# A minibinder for a bacterial G/U mismatch-specific DNA glycosylase

The target is a bacterial G/U mismatch-specific DNA glycosylase, a repair enzyme that removes uracil mispaired with guanine.

Target sequence: MSPWKPSREIQLKSIARRVPDVIAENLNVLFCGINPGLYSAAVGHHFAGPGNLFWPTIYKAELTPRLFTAFDEPEMLALGFGITNLVPRASANAEDLTKEELRAGARTVGRKVRKFKPRFLAVLGLAAYRVAFEKTKAQVGFQDPIGATKVYLLPNPSGLNAFHQPAVLNEMFGAFRAELLKPGL

Starting binder sequence: MEELMKEAVLNPEHWEAVWRWMRRWYEENGLDPAKAEPGSGDPEVRRRYYEAFEAFLRAELAR

Predicted structure:
Amino acid sequence: MSPWKPSREIQLKSIARRVPDVIAENLNVLFCGINPGLYSAAVGHHFAGPGNLFWPTIYKAELTPRLFTAFDEPEMLALGFGITNLVPRASANAEDLTKEELRAGARTVGRKVRKFKPRFLAVLGLAAYRVAFEKTKAQVGFQDPIGATKVYLLPNPSGLNAFHQPAVLNEMFGAFRAELLKPGL
Amino acid sequence: MEELMKEAVLNPEHWEAVWRWMRRWYEENGLDPAKAEPGSGDPEVRRRYYEAFEAFLRAELAR
């Protein structure tokens, strides 16, 4: 079936719904968003909203060889890429999440990382990371690892993120790609 | 196909091989990598792509 553009009514009916993780053992990168938006929950795919810059950002950074959409998630697995979220429930805005939900999300993601053992956990959003992991001064780049998994903090690639310009976003994801390509020593 | 893709993530060498294969297939078939295809594109192109992709992945895993 071709990808759908869900009506606003269908999107609103998707509040609190979940989107299944794209996950496997031994991934190169497990990307970790904050929580699904209503558009993503309605179509059942991550980062699906029209304003979400995730897919073009990873394409421009050459993490993917072509522009993917939210409906190309299985091909992410072939590249060794997975997708999860800190908080599984959908909401209209990430600001609707409580600090307690974000902290519980950090624990849940920690358990997934210990189980699936990706090389990298790439957390997408400084503010959410700071709350969820109780690291109020965390900056883009490496964080404390989870087991053998390297944790890397990146800006949220949402189109509404006024702090990060597209060029800055591309530079930061490009720097992450450079770390991904280094030998595992 | 999903299980095949999960198995293909065994090491970084597979990332480069998959990356290059996807780009090359697009170029050889006249597709623009900057456009959202084949998952959201022409159903006939999508079918040919996934058939070729499956064959590629099976060959990579057999090496």

The site centres on the target loop from Glu62 to Thr69 and the helical stretch from Phe71 to Leu79, with Tyr59 and the loop around Asn26 on its flanks. The binder is a 63-residue protein with three helices.

Each trial makes one substitution in the parent, meaning the best design so far. All structures and binding changes are computational predictions, unconfirmed by measurement.

## 1. p.Trp15Arg

With p.Trp15Arg, the binder is predicted to grip the target far better. Trp15, in helix 2, lies against target Leu63, Leu79, Phe81 and Leu181. Arginine keeps Leu79, meets Gly80 and hydrogen-bonds to the target's Asn26 backbone. Binder Trp19 also gains a hydrogen bond to the target's Leu63 backbone, and binder Tyr49 to target Arg66. Arginine may suit this spot because its stem can cover leucine while its tip reaches a polar loop. The substitution is carried forward.

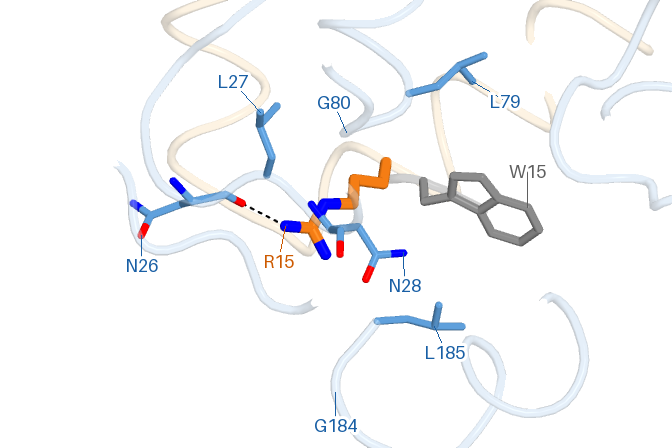
The p.Trp15Arg substitution, with the old side chain in gray, the new in orange, and target residues including Asn26, Leu79 and Gly80 in blue. The close-ups each come from a single predicted structure, whose polar contacts are dashed; the text counts only contacts that most of the models share.

## 2. p.Val9Gly

If p.Val9Gly goes ahead, the parent is expected to be much the better binder. Val9, in helix 1, rests on target Leu27 and Gly80. The variant cannot be placed reliably on the target, so its contacts are unknown. Glycine removes a nonpolar side chain and tends to loosen helices, either of which might matter in this particular parent.

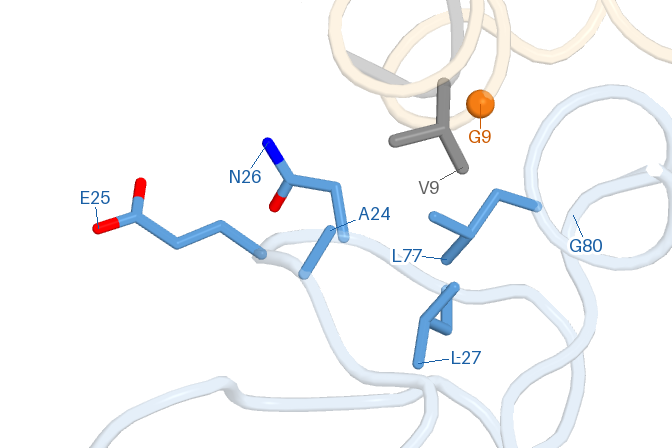
The p.Val9Gly variant laid onto the parent's pose, near target Leu27, Leu77 and Gly80.

## 3. p.Met22Trp

Following p.Met22Trp, predicted binding is far weaker. Met22, in helix 2, sits among target Pro65, Phe68, Glu75 and Leu79. Tryptophan reaches the same residues, but binder Trp19 loses its hydrogen bonds to the target backbone at Glu62 and Leu63. Flexible methionine probably fits a space that the large, rigid ring cannot occupy without disturbing its neighbours.

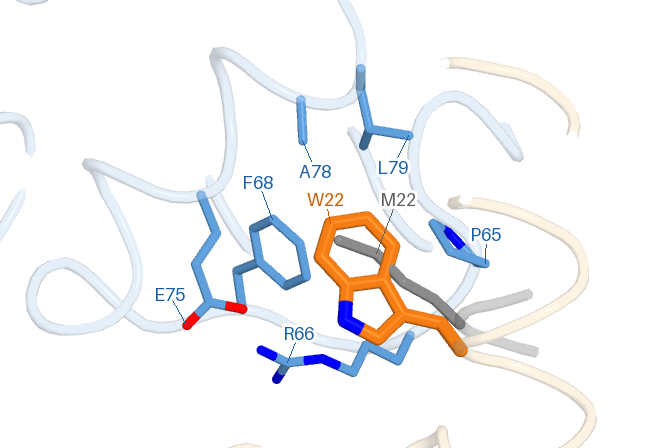
The p.Met22Trp substitution among target Pro65, Phe68, Glu75 and Leu79.

## 4. p.Arg15Tyr

Assessed for target binding, the p.Arg15Tyr variant is computed to bind less strongly than the parent. Tyrosine trades arginine's hydrogen bond to the target's Asn26 backbone for one to the Leu63 backbone, and lies against Leu79, Phe81, Leu180 and Leu181. The hydrogen bonds that binder Trp19 and Tyr49 gained in trial 1 disappear. Tyrosine thus resembles the original tryptophan, suggesting that a ring on this hydrophobic patch comes at a cost elsewhere.

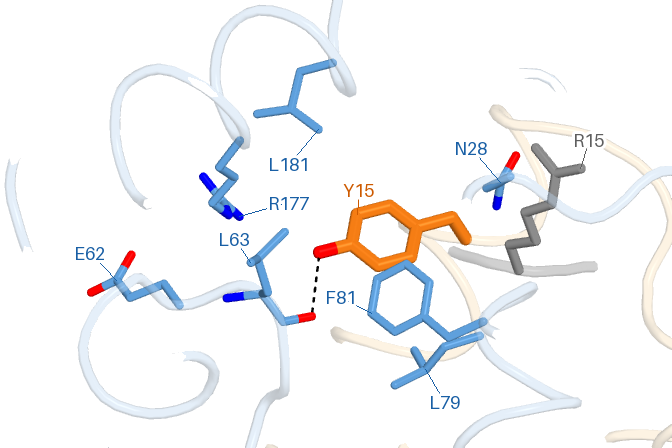
The p.Arg15Tyr substitution beside target Leu63, Leu79, Phe81 and Leu181.

## 5. p.Arg23Ser

With p.Arg23Ser, the modelled grip is about the same. Arg23, in helix 2, rests on target Pro65 and hydrogen-bonds to its backbone, whereas serine only grazes it. Binder Trp19 loses its hydrogen bonds to the target backbone, while binder Arg46 gains one to the target's Phe71 backbone, perhaps compensating. Losing the Trp19 bonds is therefore unlikely to explain trial 3 by itself. The parent keeps Arg23.

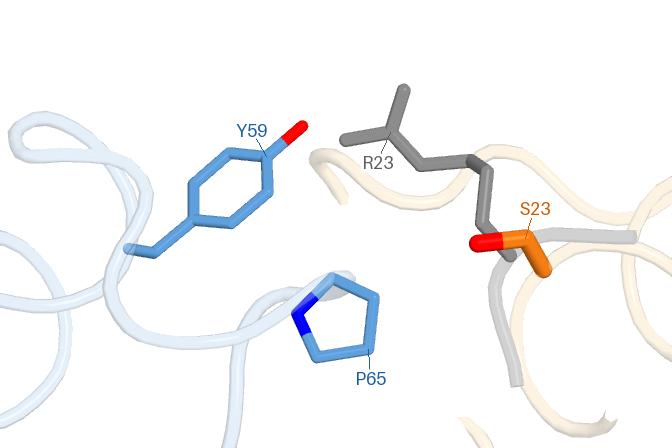
The p.Arg23Ser substitution near target Tyr59 and Pro65.

## 6. p.Tyr49Phe

If p.Tyr49Phe is made, the parent is predicted to remain the better binder by far. Tyr49, in helix 3, hydrogen-bonds to target Arg66 and Glu75. Phenylalanine still lies against Glu75 but cannot form these bonds, and binder Met22 also loses contact with target Leu79. Since only the hydroxyl is removed, its ability to both donate and accept hydrogen bonds between oppositely charged residues is the likely reason for the difference.

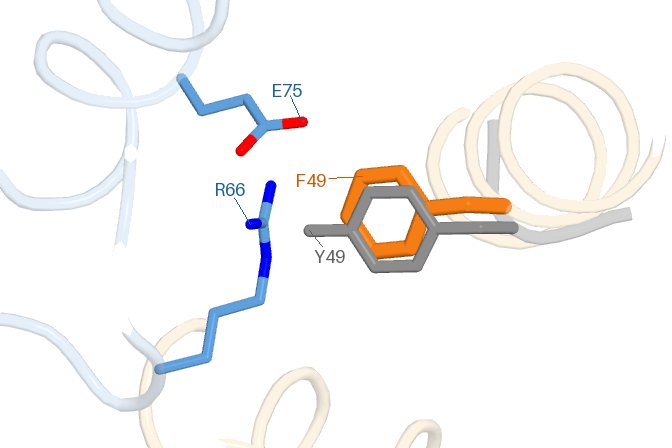
The p.Tyr49Phe substitution beside target Arg66 and Glu75.

## 7. p.Leu10Arg

Following p.Leu10Arg, the binder is predicted to bind more strongly. Leu10, in helix 1, only brushes target Glu25 and Asn26, and arginine likewise just reaches Asn26. Elsewhere, the backbone of binder Gly39 gains a hydrogen bond to target Asp72 as binder Tyr50 loses one, and contacts from binder Ala36 and Glu37 lapse. Direct contacts explain little, although a positive charge near target Glu25 may help. Arg10 is carried forward alongside Arg15.

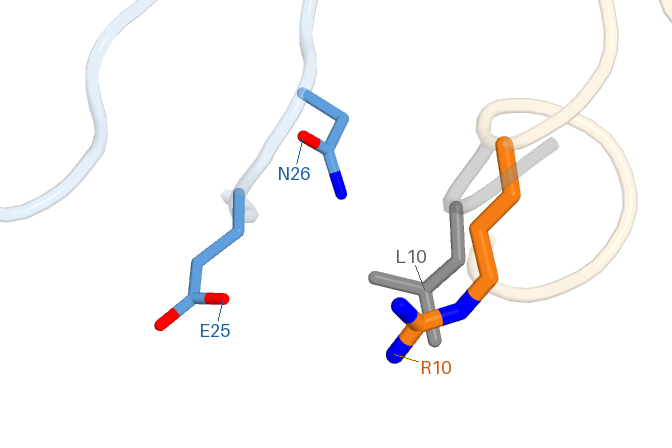
The p.Leu10Arg substitution near target Glu25 and Asn26.

## 8. p.Tyr49Glu

The p.Tyr49Glu variant is computed to bind the target far less strongly than the parent. Tyrosine links target Arg66 and Glu75, whereas the variant has no dependable bound arrangement from which to read contacts. Glutamate could in principle pair with Arg66, but it lacks the ring and would probably be repelled by Glu75.

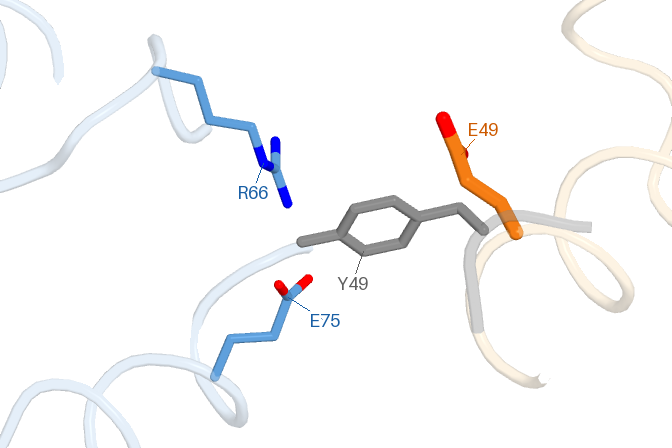
The p.Tyr49Glu variant laid onto the parent's pose, beside target Arg66 and Glu75.

## 9. p.Arg46Tyr

With p.Arg46Tyr, the binder is expected to grip the target worse. Arg46, in helix 3, skims target Ser2 and Pro3, and tyrosine is similarly marginal at Pro3 and Asp72. Despite some added packing elsewhere, binder Gly39 loses its hydrogen bond to target Asp72, and target Arg66 loses its contact with binder Pro38 and its bond to binder Tyr49. The cost appears to be indirect.

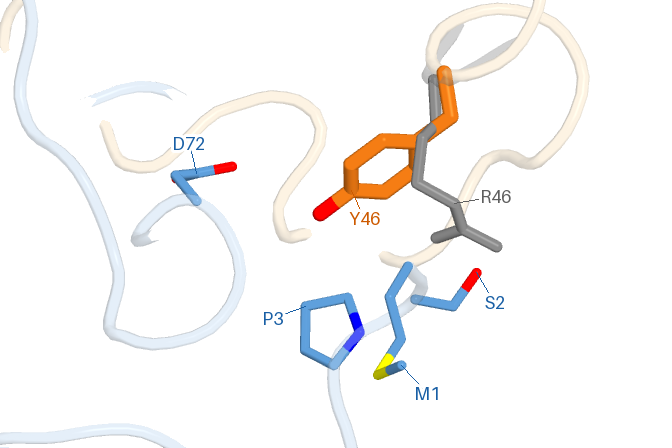
The p.Arg46Tyr substitution near target Ser2, Pro3 and Asp72.

## 10. p.Glu37His

If p.Glu37His goes ahead, the parent is predicted to stay the better binder. Glu37, in the loop between helices 2 and 3, hardly reaches target Asp72. Histidine settles against Arg66 and Asp72, but binder Gly39 loses its hydrogen bond to that aspartate. The added contact may displace a more useful one.

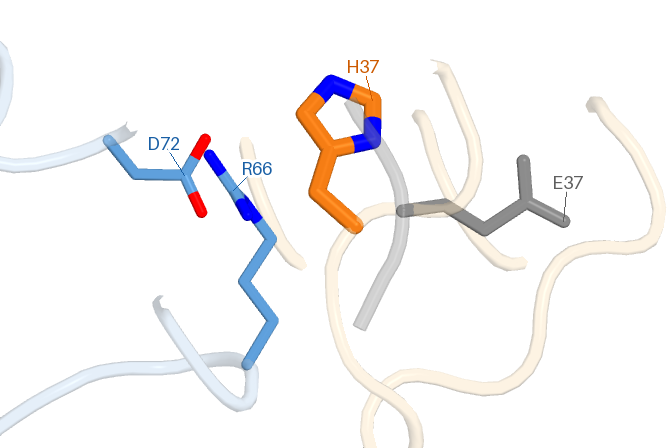
The p.Glu37His substitution beside target Arg66 and Asp72.

## 11. p.Arg15Lys

Following p.Arg15Lys, modelled binding is weaker. In this parent, Arg15 lies against target Asn28 and Leu79. Lysine keeps the charge, touches Leu79 and Gly80, and hydrogen-bonds to the Asn26 backbone, just as arginine does in trial 1. The contacts do not explain the decline, but it suggests that arginine's broad, flat tip offers something beyond charge.

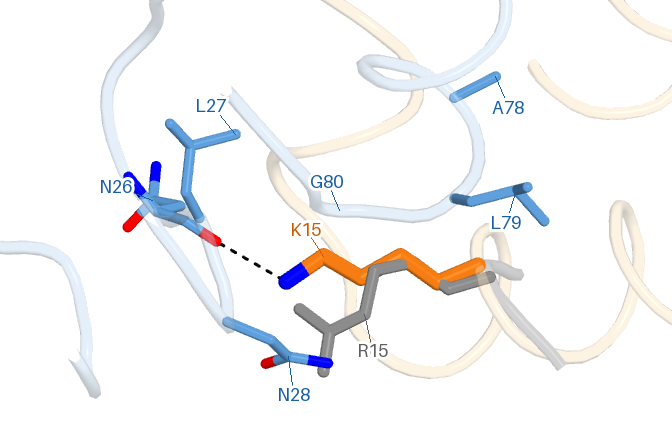
The p.Arg15Lys substitution among target Asn26, Asn28, Leu79 and Gly80.

## 12. p.Glu28Arg

Assessed against the parent, the p.Glu28Arg variant is predicted to bind less strongly. Neither side chain at this helix 2 position touches the target consistently. Binder Arg46 gains a hydrogen bond to the target's Met1 backbone, while binder Pro38 loses its packing against target Arg66, and binder Gly39 its bond to target Asp72. Reversing the charge may unsettle the binder loop that follows.

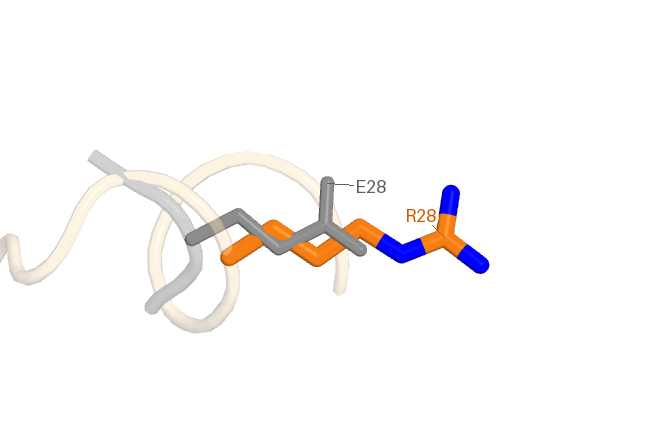
The p.Glu28Arg substitution, with no target residue close enough to be drawn.

## 13. p.Lys35Ile

With p.Lys35Ile, the predicted grip is worse. Both side chains make only glancing contact with target Leu67 from the binder loop. Binder Ala36 regains contact with Leu67, and the hydrogen bond to target Asp72 passes from binder Gly39 back to Tyr50, reversing the exchange in trial 7. Isoleucine branches close to the backbone and may favor a different loop shape.

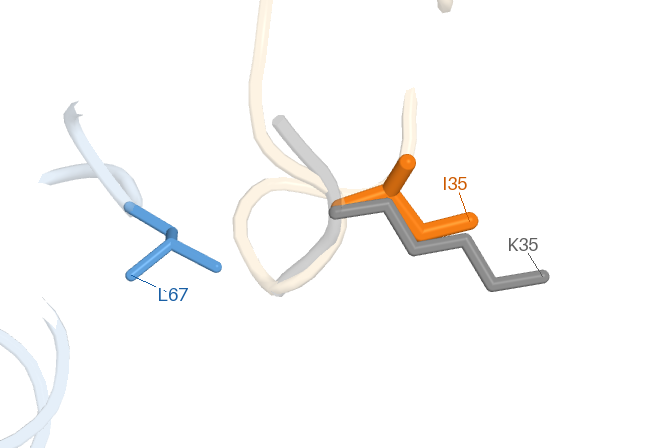
The p.Lys35Ile substitution near target Leu67.

## 14. p.Val9Gly

If p.Val9Gly is made in the current parent, that parent is expected to be outperformed as a binder. Valine's packing against target Leu27 and Gly80 gives way to faint contact with Leu77, Ala78 and Gly80, while binder Trp19 gains packing against target Glu62. This parent differs from that of trial 2 only by Arg10, so the outcome appears to depend on that neighbour. Glycine might let helix 1 adjust in a way that benefits arginine but not leucine. Gly9 is carried forward.

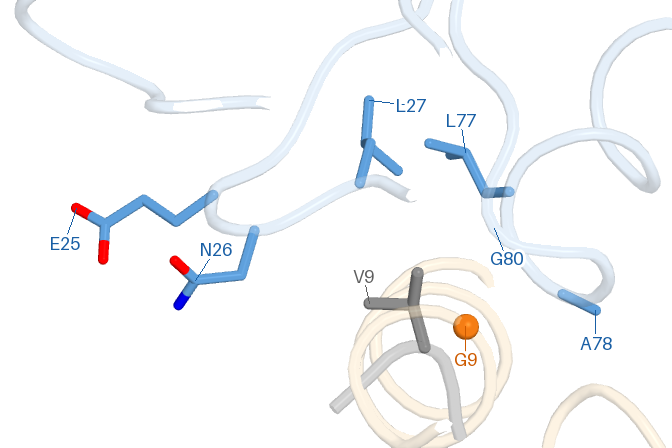
The p.Val9Gly substitution near target Leu27, Leu77, Ala78 and Gly80.

## 15. p.Phe53Asn

Following p.Phe53Asn, the binder is computed to bind more weakly. Phe53, in helix 3, covers target Glu75 and Ala78, whereas the smaller, polar asparagine scarcely reaches Glu75. A new hydrogen bond from binder Arg46 to the target's Met1 backbone apparently does not repay the lost nonpolar contact. The parent keeps Phe53.

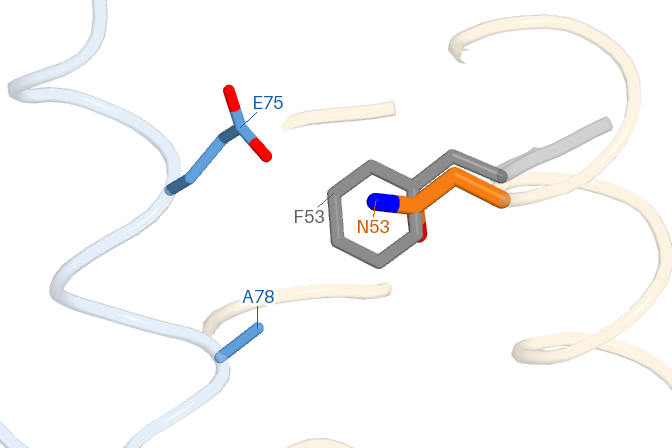
The p.Phe53Asn substitution beside target Glu75 and Ala78.

## The final design and what the target wants

The best design is that of trial 14, p.Val9Gly + p.Leu10Arg + p.Trp15Arg. It has a confidently modelled interface and is predicted to bind far better than the start.

Final binder sequence: MEELMKEAGRNPEHREAVWRWMRRWYEENGLDPAKAEPGSGDPEVRRRYYEAFEAFLRAELAR

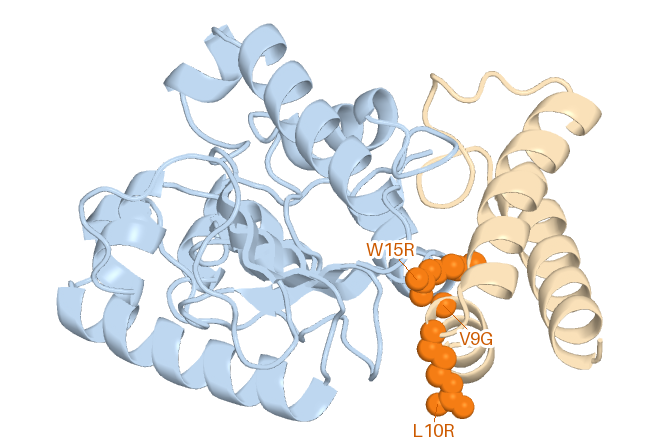
The whole final complex, with the target pale blue, the binder pale orange and the side chains that differ from the start as orange spheres.

The predictions favor a nonpolar binder face over target Pro65, Phe68, Ala78 and Leu79, with flexible methionine at binder position 22 and phenylalanine at 53. Binder Met5, Val18, Trp19, Tyr26 and Tyr50 also line the interface, though no trial varies them. Position 23 tolerates serine.

Among polar features, the predictions favor tyrosine at binder position 49 to bridge target Arg66 and Glu75, and arginines at 10 and 15 beside the target's Asn26 loop. They also favor a loop that presents the binder's Gly39 backbone to target Asp72, since every trial that reports this bond lost has weaker predicted binding.

In the binder, they argue against tryptophan, tyrosine or lysine at 15, a bulky ring at 22, phenylalanine or glutamate at 49, and a small polar residue at 53. Positions 28, 35, 37 and 46 deserve caution despite making little or no contact, and glycine at 9 is favored only with Arg10 beside it.